# Substitutions in a nanobody against a peptidase A2 domain-containing protein

The target, from Bacteria candidate phyla: MQYAKFPFTSIGKTYLGTISRPYALIEIGSKHISYWIPAEAIVDTGADYTLFPRNYADLLNVNLNIECKPDTTLGVGGSETIYLCKNLVKIKIGQWQKIVPVGFLERNDVPLLLGRLGCLEVFRLLFNNQITYFDGEK

The starting nanobody: EVQLVESGGGLVQAGGSLRLFCAASGFTVSSYFIAWLRQAPGKRREWVALIVTDGSTFYADSVKDRFTISRDNAKNTVSLQMNSLKPEDTAIYFCARQSLGVYNLWGQGTQVTVSS

Structure prediction before any mutation:
Amino acid sequence: MQYAKFPFTSIGKTYLGTISRPYALIEIGSKHISYWIPAEAIVDTGADYTLFPRNYADLLNVNLNIECKPDTTLGVGGSETIYLCKNLVKIKIGQWQKIVPVGFLERNDVPLLLGRLGCLEVFRLLFNNQITYFDGEK
Amino acid sequence: EVQLVESGGGLVQAGGSLRLFCAASGFTVSSYFIAWLRQAPGKRREWVALIVTDGSTFYADSVKDRFTISRDNAKNTVSLQMNSLKPEDTAIYFCARQSLGVYNLWGQGTQVTVSS
């Protein structure tokens, strides 16, 4: 079953050619809100966790100090504090919808990343001709 | 210079309508996700509406069927038509640009006050 597909997004031209990135349009929810927030995310198989800029905690009505556990990450802009949340944040990618373990960063100037845990690794994920396919079993 | 400028806020009676405008300079609005957010006194900033690059639109449940986000590529603007306004819609409304999940550009905000 194909849950979704998204073309890559052109970033610009370099000496080595046109650069394009695998973006996805996702919808984000939490147990504390009754609606979905659409957002552009980088499909990042190098990321362990799906990672959100800080301000998404406010948009999702998540209290980082009570509902999350602080930890340290080295894979996003160097070493910094991350707030790890499980059983709280919902992600929709086309027809696929699950509660996903996520991290909230302290800063707002880093991109939203879809990572592997409970997210990218559950798909048959394919990059083909600058399209990202989010496929299920079969 | 890259900026967003909101306009169209004001005082309106409940049940009334108001149209907000967001004018962009230094970039093309159709190349980014453009959102309206709002913040009422003593409350968190909340997401209201979004228009994505392909023209698809999304709304918070609290404003769905009452508010309409639209984009005018020729004028390089995004607008928010607000109908059937309620006192709980009273807030400062912000236009913001989202790129890669990051709200990296904000307008100054425009006040909307809905009286009963």

The site centres on the target's I37–E40 strand, with hydrophobic side chains such as Y23, L25 and L59 nearby. The nanobody meets it with all three CDR loops and framework residues, including W47.

Numbering runs sequentially along each chain, and residues belong to the binder unless assigned to the target. All structures and outcomes are computed, with a prediction rather than an experiment deciding each comparison.

## 1. L100M+Y103R

Is L100M+Y103R bad news for predicted binding? Yes, it fares worse than the starting design.

In CDR3, L100 originally rests against target Y23 and P111, and Y103 against target L59. The variant cannot be placed reliably. Arginine may suit a leucine neighbour poorly, but either substitution could be responsible.

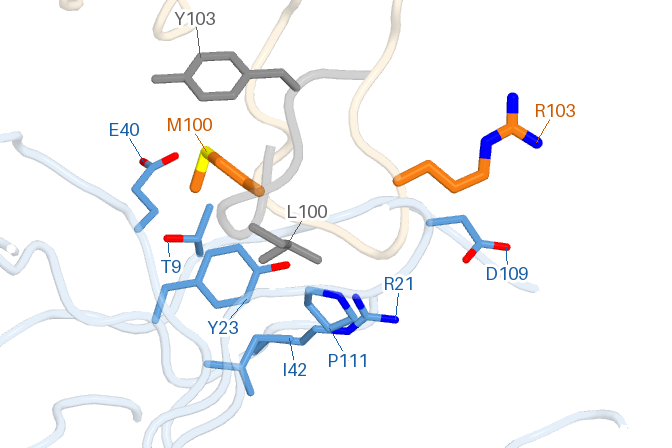
L100M+Y103R near target Y23, E40 and P111, with old side chains gray, new ones orange and target residues blue. In every panel, a dashed line is a polar contact in that particular model; the description keeps to bonds found in a majority of the models.

## 2. Y103L

Does Y103L reduce the binder's modelled affinity? Yes, it seems to decrease.

No dependable binding arrangement emerges. Leucine is still hydrophobic, so the contact with target L59 may need the reach or flat face of tyrosine.

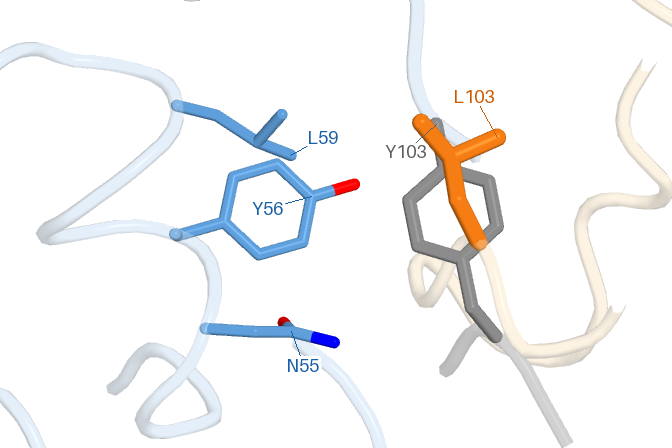
Y103L beside target N55, Y56 and L59.

## 3. G101K

Assume G101K is introduced. Is binding predicted to drop? Yes, a drop is predicted.

The backbone of G101 hydrogen-bonds to target Y56 and to the backbone of target E40. With lysine, the binder's placement becomes uncertain. Glycine, having no side chain, probably permits a closer approach.

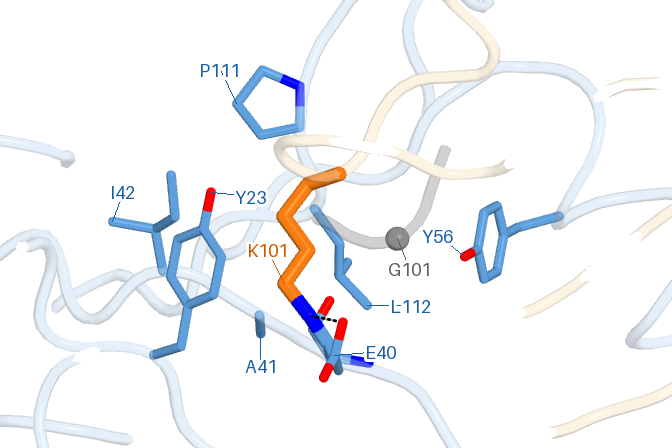
G101K among target Y23, E40 and Y56.

## 4. F33Y+G101Y+Y103H

Does F33Y+G101Y+Y103H spell trouble for predicted binding? Yes, and the starting design remains the best so far.

F33 in CDR1 originally lies against target L25, A39 and E40. This trial alters it along with two CDR3 contact residues and yields no trustworthy complex. Crowding at position 101 is plausible, but is not tested separately here.

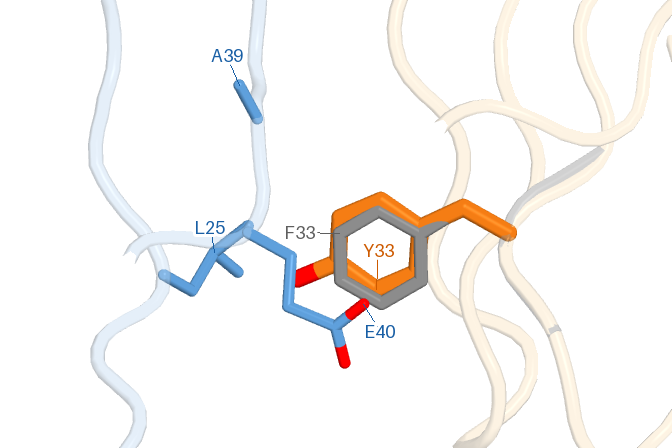
F33Y near target L25, A39 and E40, with the variant laid onto the earlier design's pose.

## 5. V52R+N104D

Does V52R+N104D lower the expected affinity? No, it seems to increase greatly, and both substitutions are carried forward.

V52 in CDR2 has no steady contact, whereas the longer arginine reaches target L25. Position 104 has no stable partner before or after, and D61 loses its contact with target Y35. Arginine's reach may help, though the gain belongs to the pair.

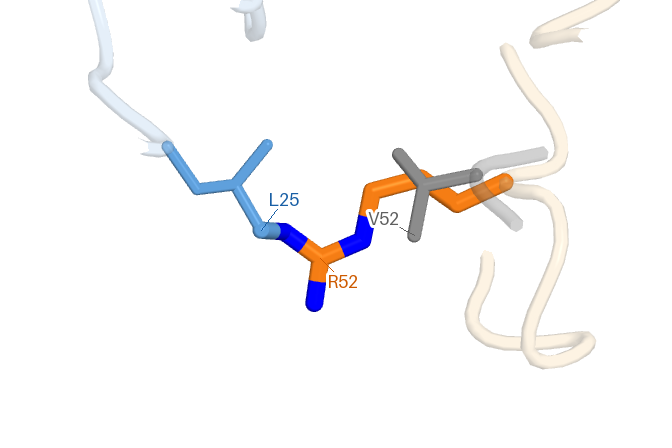
V52R beside target L25.

## 6. F33Y

Suppose F33Y is added alone. Is binding predicted to fall? No, it is predicted to stay about level with the best design so far, which keeps F33.

The ring exchanges target L25 for target P38 and A39 while staying against target E40, and R44 gains contact with target D58. These changes appear to balance out.

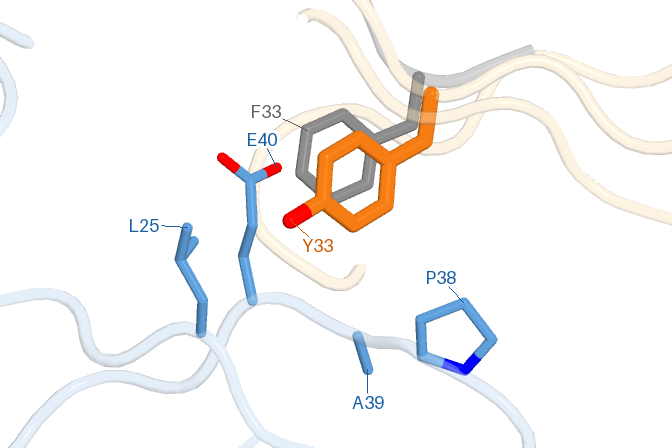
F33Y with target L25, P38, A39 and E40.

## 7. G101M

Is G101M bad news for computed binding? Yes, very bad news.

Where glycine supplies backbone hydrogen bonds to target E40 and Y56, methionine leaves the complex unresolved. Since an uncharged side chain also fails, bulk or backbone geometry is a likelier obstacle than charge.

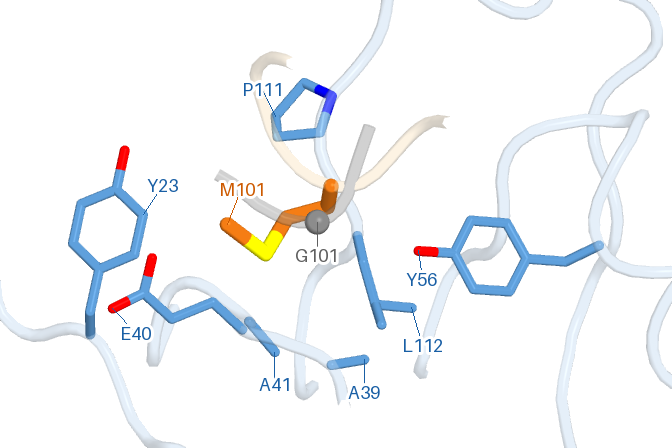
G101M among target Y23, E40 and Y56.

## 8. F58I

Does F58I weaken the modelled affinity? Yes, it seems to fall sharply.

F58 in CDR2 sits against target P38, while the isoleucine variant has no reliable placement. Aromatic faces stack well on proline rings, an interaction that a branched side chain probably cannot replace.

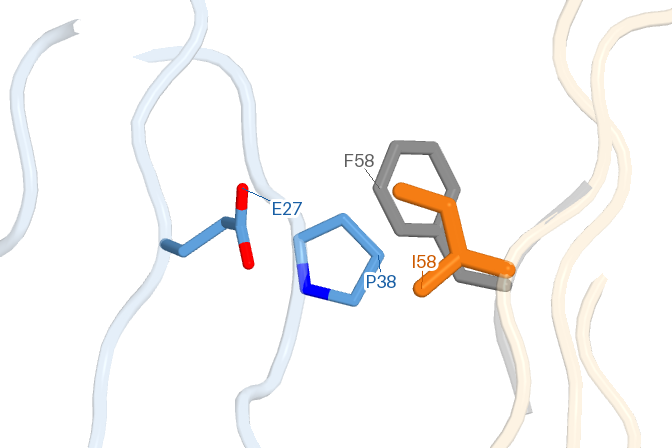
F58I beside target E27 and P38.

## 9. F33H+F58R

Assume F33H+F58R is introduced. Is binding predicted to drop? Yes, steeply.

More polar residues replace the phenylalanines covering target L25, E40 and P38, and no convincing complex results. Losing the F58 ring could be enough, as trial 8 suggests, so histidine's effect is unknown.

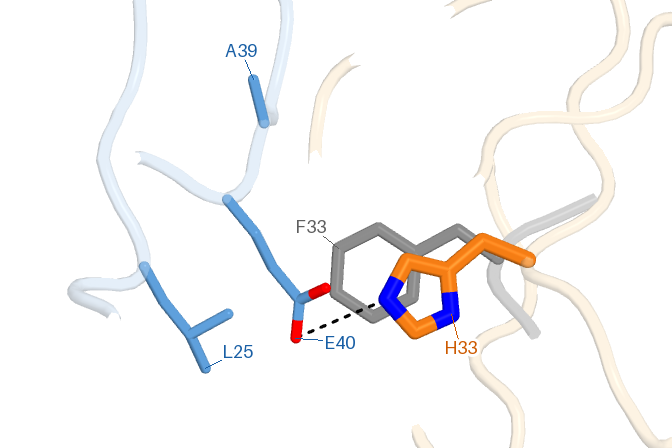
F33H near target L25, A39 and E40.

## 10. F58L+V102L

Is F58L+V102L a setback for predicted binding? Yes, a large one.

Beforehand, V102 only grazes target P53, N108, V110 and P111. The new contacts are too uncertain to read. Suspicion again falls on removing the ring from target P38, although V102L may contribute.

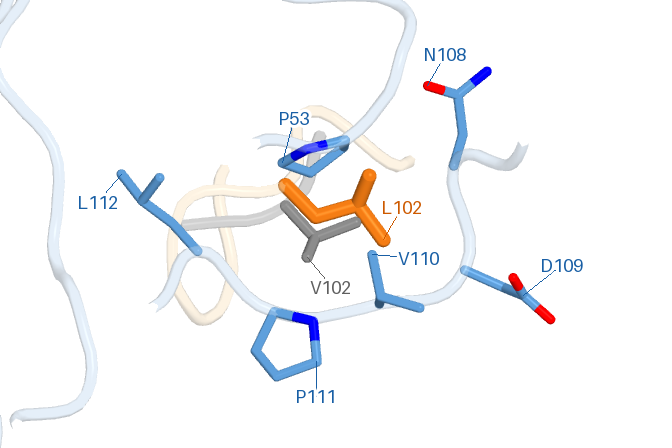
V102L near target P53, N108, V110 and P111.

## 11. R52M+L100M+G101E

Does R52M+L100M+G101E reduce the computed affinity? Yes, it seems to decrease greatly.

In the best design so far, R52 touches target L25, L100 touches target Y23, and G101 bonds to target E40 and Y56. The variant finds no credible fit. Glutamate could both crowd and repel target E40, but the three effects cannot be separated.

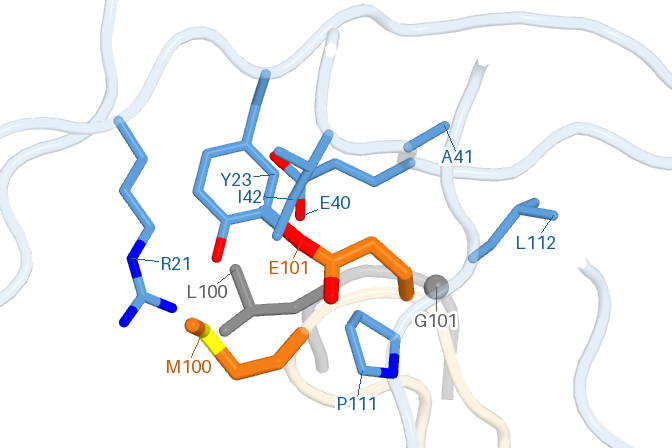
L100M+G101E near target Y23, E40 and P111.

## 12. F33G

Suppose F33G is made. Is binding predicted to decline? No, it is predicted to rise, and the substitution is kept.

Glycine gives up the ring's contacts with target L25 and E40. Target E40 now forms a salt bridge with R52 and touches L100, and its hydrogen bond with G101 moves from the glutamate's backbone to its side chain. Q98 loses its contacts with target A39 and E40.

Removing the ring, which tyrosine retains, plausibly makes room for arginine to pair with the acid.

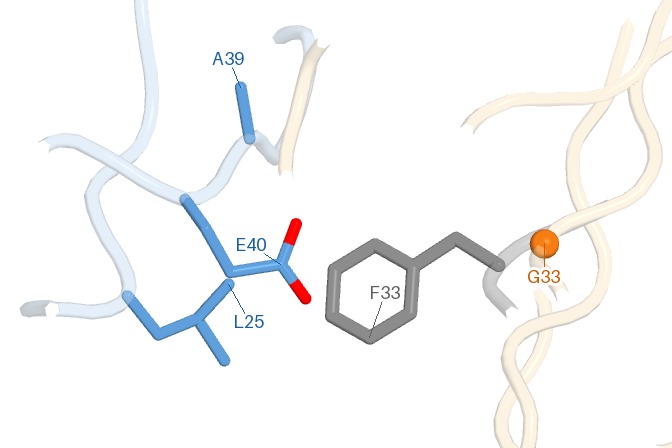
F33G beside target L25, A39 and E40.

## 13. Y59F

Is Y59F bad news for predicted binding? No, it is neither good nor bad, and it is not kept.

Either ring merely brushes target Y35, so the hydroxyl appears to matter little.

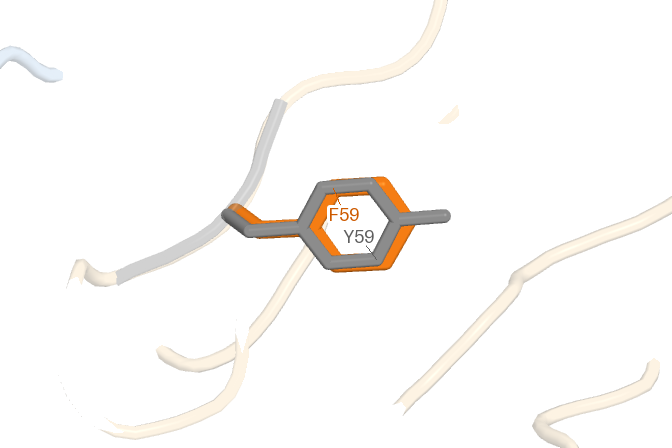
Y59F, with no target residue close enough to be drawn.

## 14. L50M+Y59F+S99N

Does L50M+Y59F+S99N lower the modelled affinity? No, it seems to increase, and all three are carried forward.

M50 keeps leucine's contact with target P38, F59 still only skims target Y35, and position 99 remains without a steady partner. The gains lie elsewhere: W47 reaches target L59, R52 target P38, and F58 target E27. Flexible methionine may let its neighbours settle closer, but only Y59F has been tried alone, with little effect.

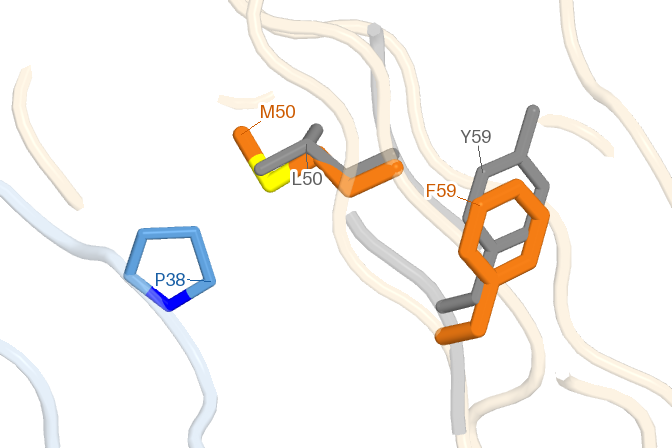
L50M+Y59F with target P38.

## 15. L100F+Y103V

Assume L100F+Y103V is introduced. Is binding predicted to drop? Yes, by a wide margin.

F100 keeps target Y23, trades target T9 and E40 for target I42 and P111, and adds a backbone hydrogen bond to target L112. V103 loses tyrosine's hold on target Y56 and L59.

The binder shifts, and despite some new contacts, R44 loses its salt bridge to target D58 and W47 leaves target Y35 and L59. Shortening residue 103 may be the cause, in line with trial 2, though L100F could share the blame.

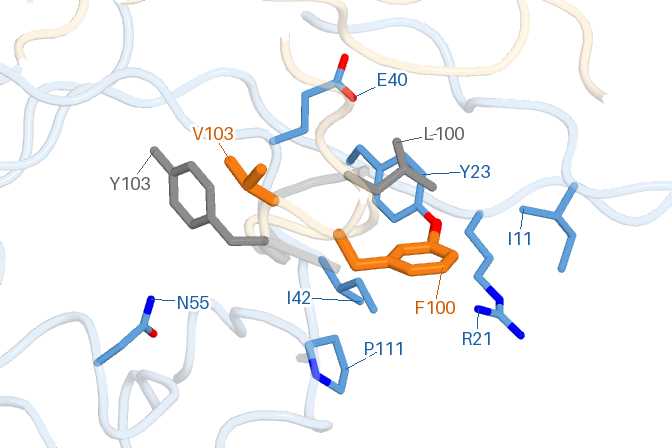
L100F+Y103V near target Y23, E40, I42 and P111.

## Which design comes out best?

The trial 14 design, carrying F33G+L50M+V52R+Y59F+S99N+N104D, has a confidently modelled interface and is predicted to bind far better than the start.

Its sequence: EVQLVESGGGLVQAGGSLRLFCAASGFTVSSYGIAWLRQAPGKRREWVAMIRTDGSTFFADSVKDRFTISRDNAKNTVSLQMNSLKPEDTAIYFCARQNLGVYDLWGQGTQVTVSS

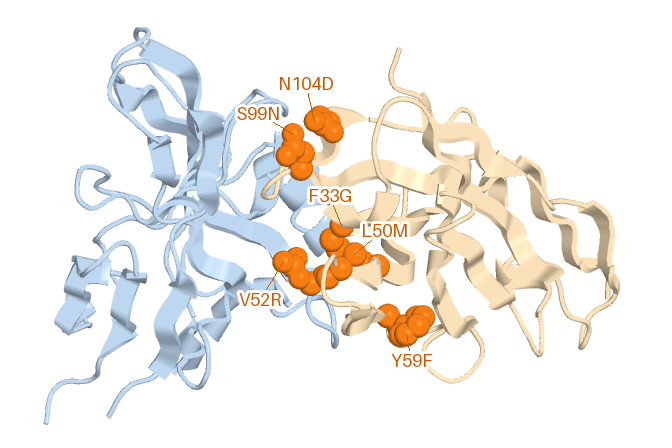
The whole final complex, with the target pale blue, the binder pale orange and side chains that differ from the start as orange spheres.

## What does this target want from a binder?

The predictions favor hydrophobic cover over target P38, supplied by W47, M50 and an aromatic F58. At target E40, they favor a salt bridge from R52, which appears once position 33 is glycine. Framework R44 supplies another, to target D58.

In CDR3, they favor G101 for backbone hydrogen bonds to target E40 and Y56, and Y103 against target Y56 and L59. Q98 adds hydrogen bonds and L100 covers target T9, Y23 and E40, though neither is varied alone.

The substitutions to avoid are bulky side chains at 101 and aliphatic replacements for the rings at 58 and 103, where hydrophobicity alone does not preserve predicted binding.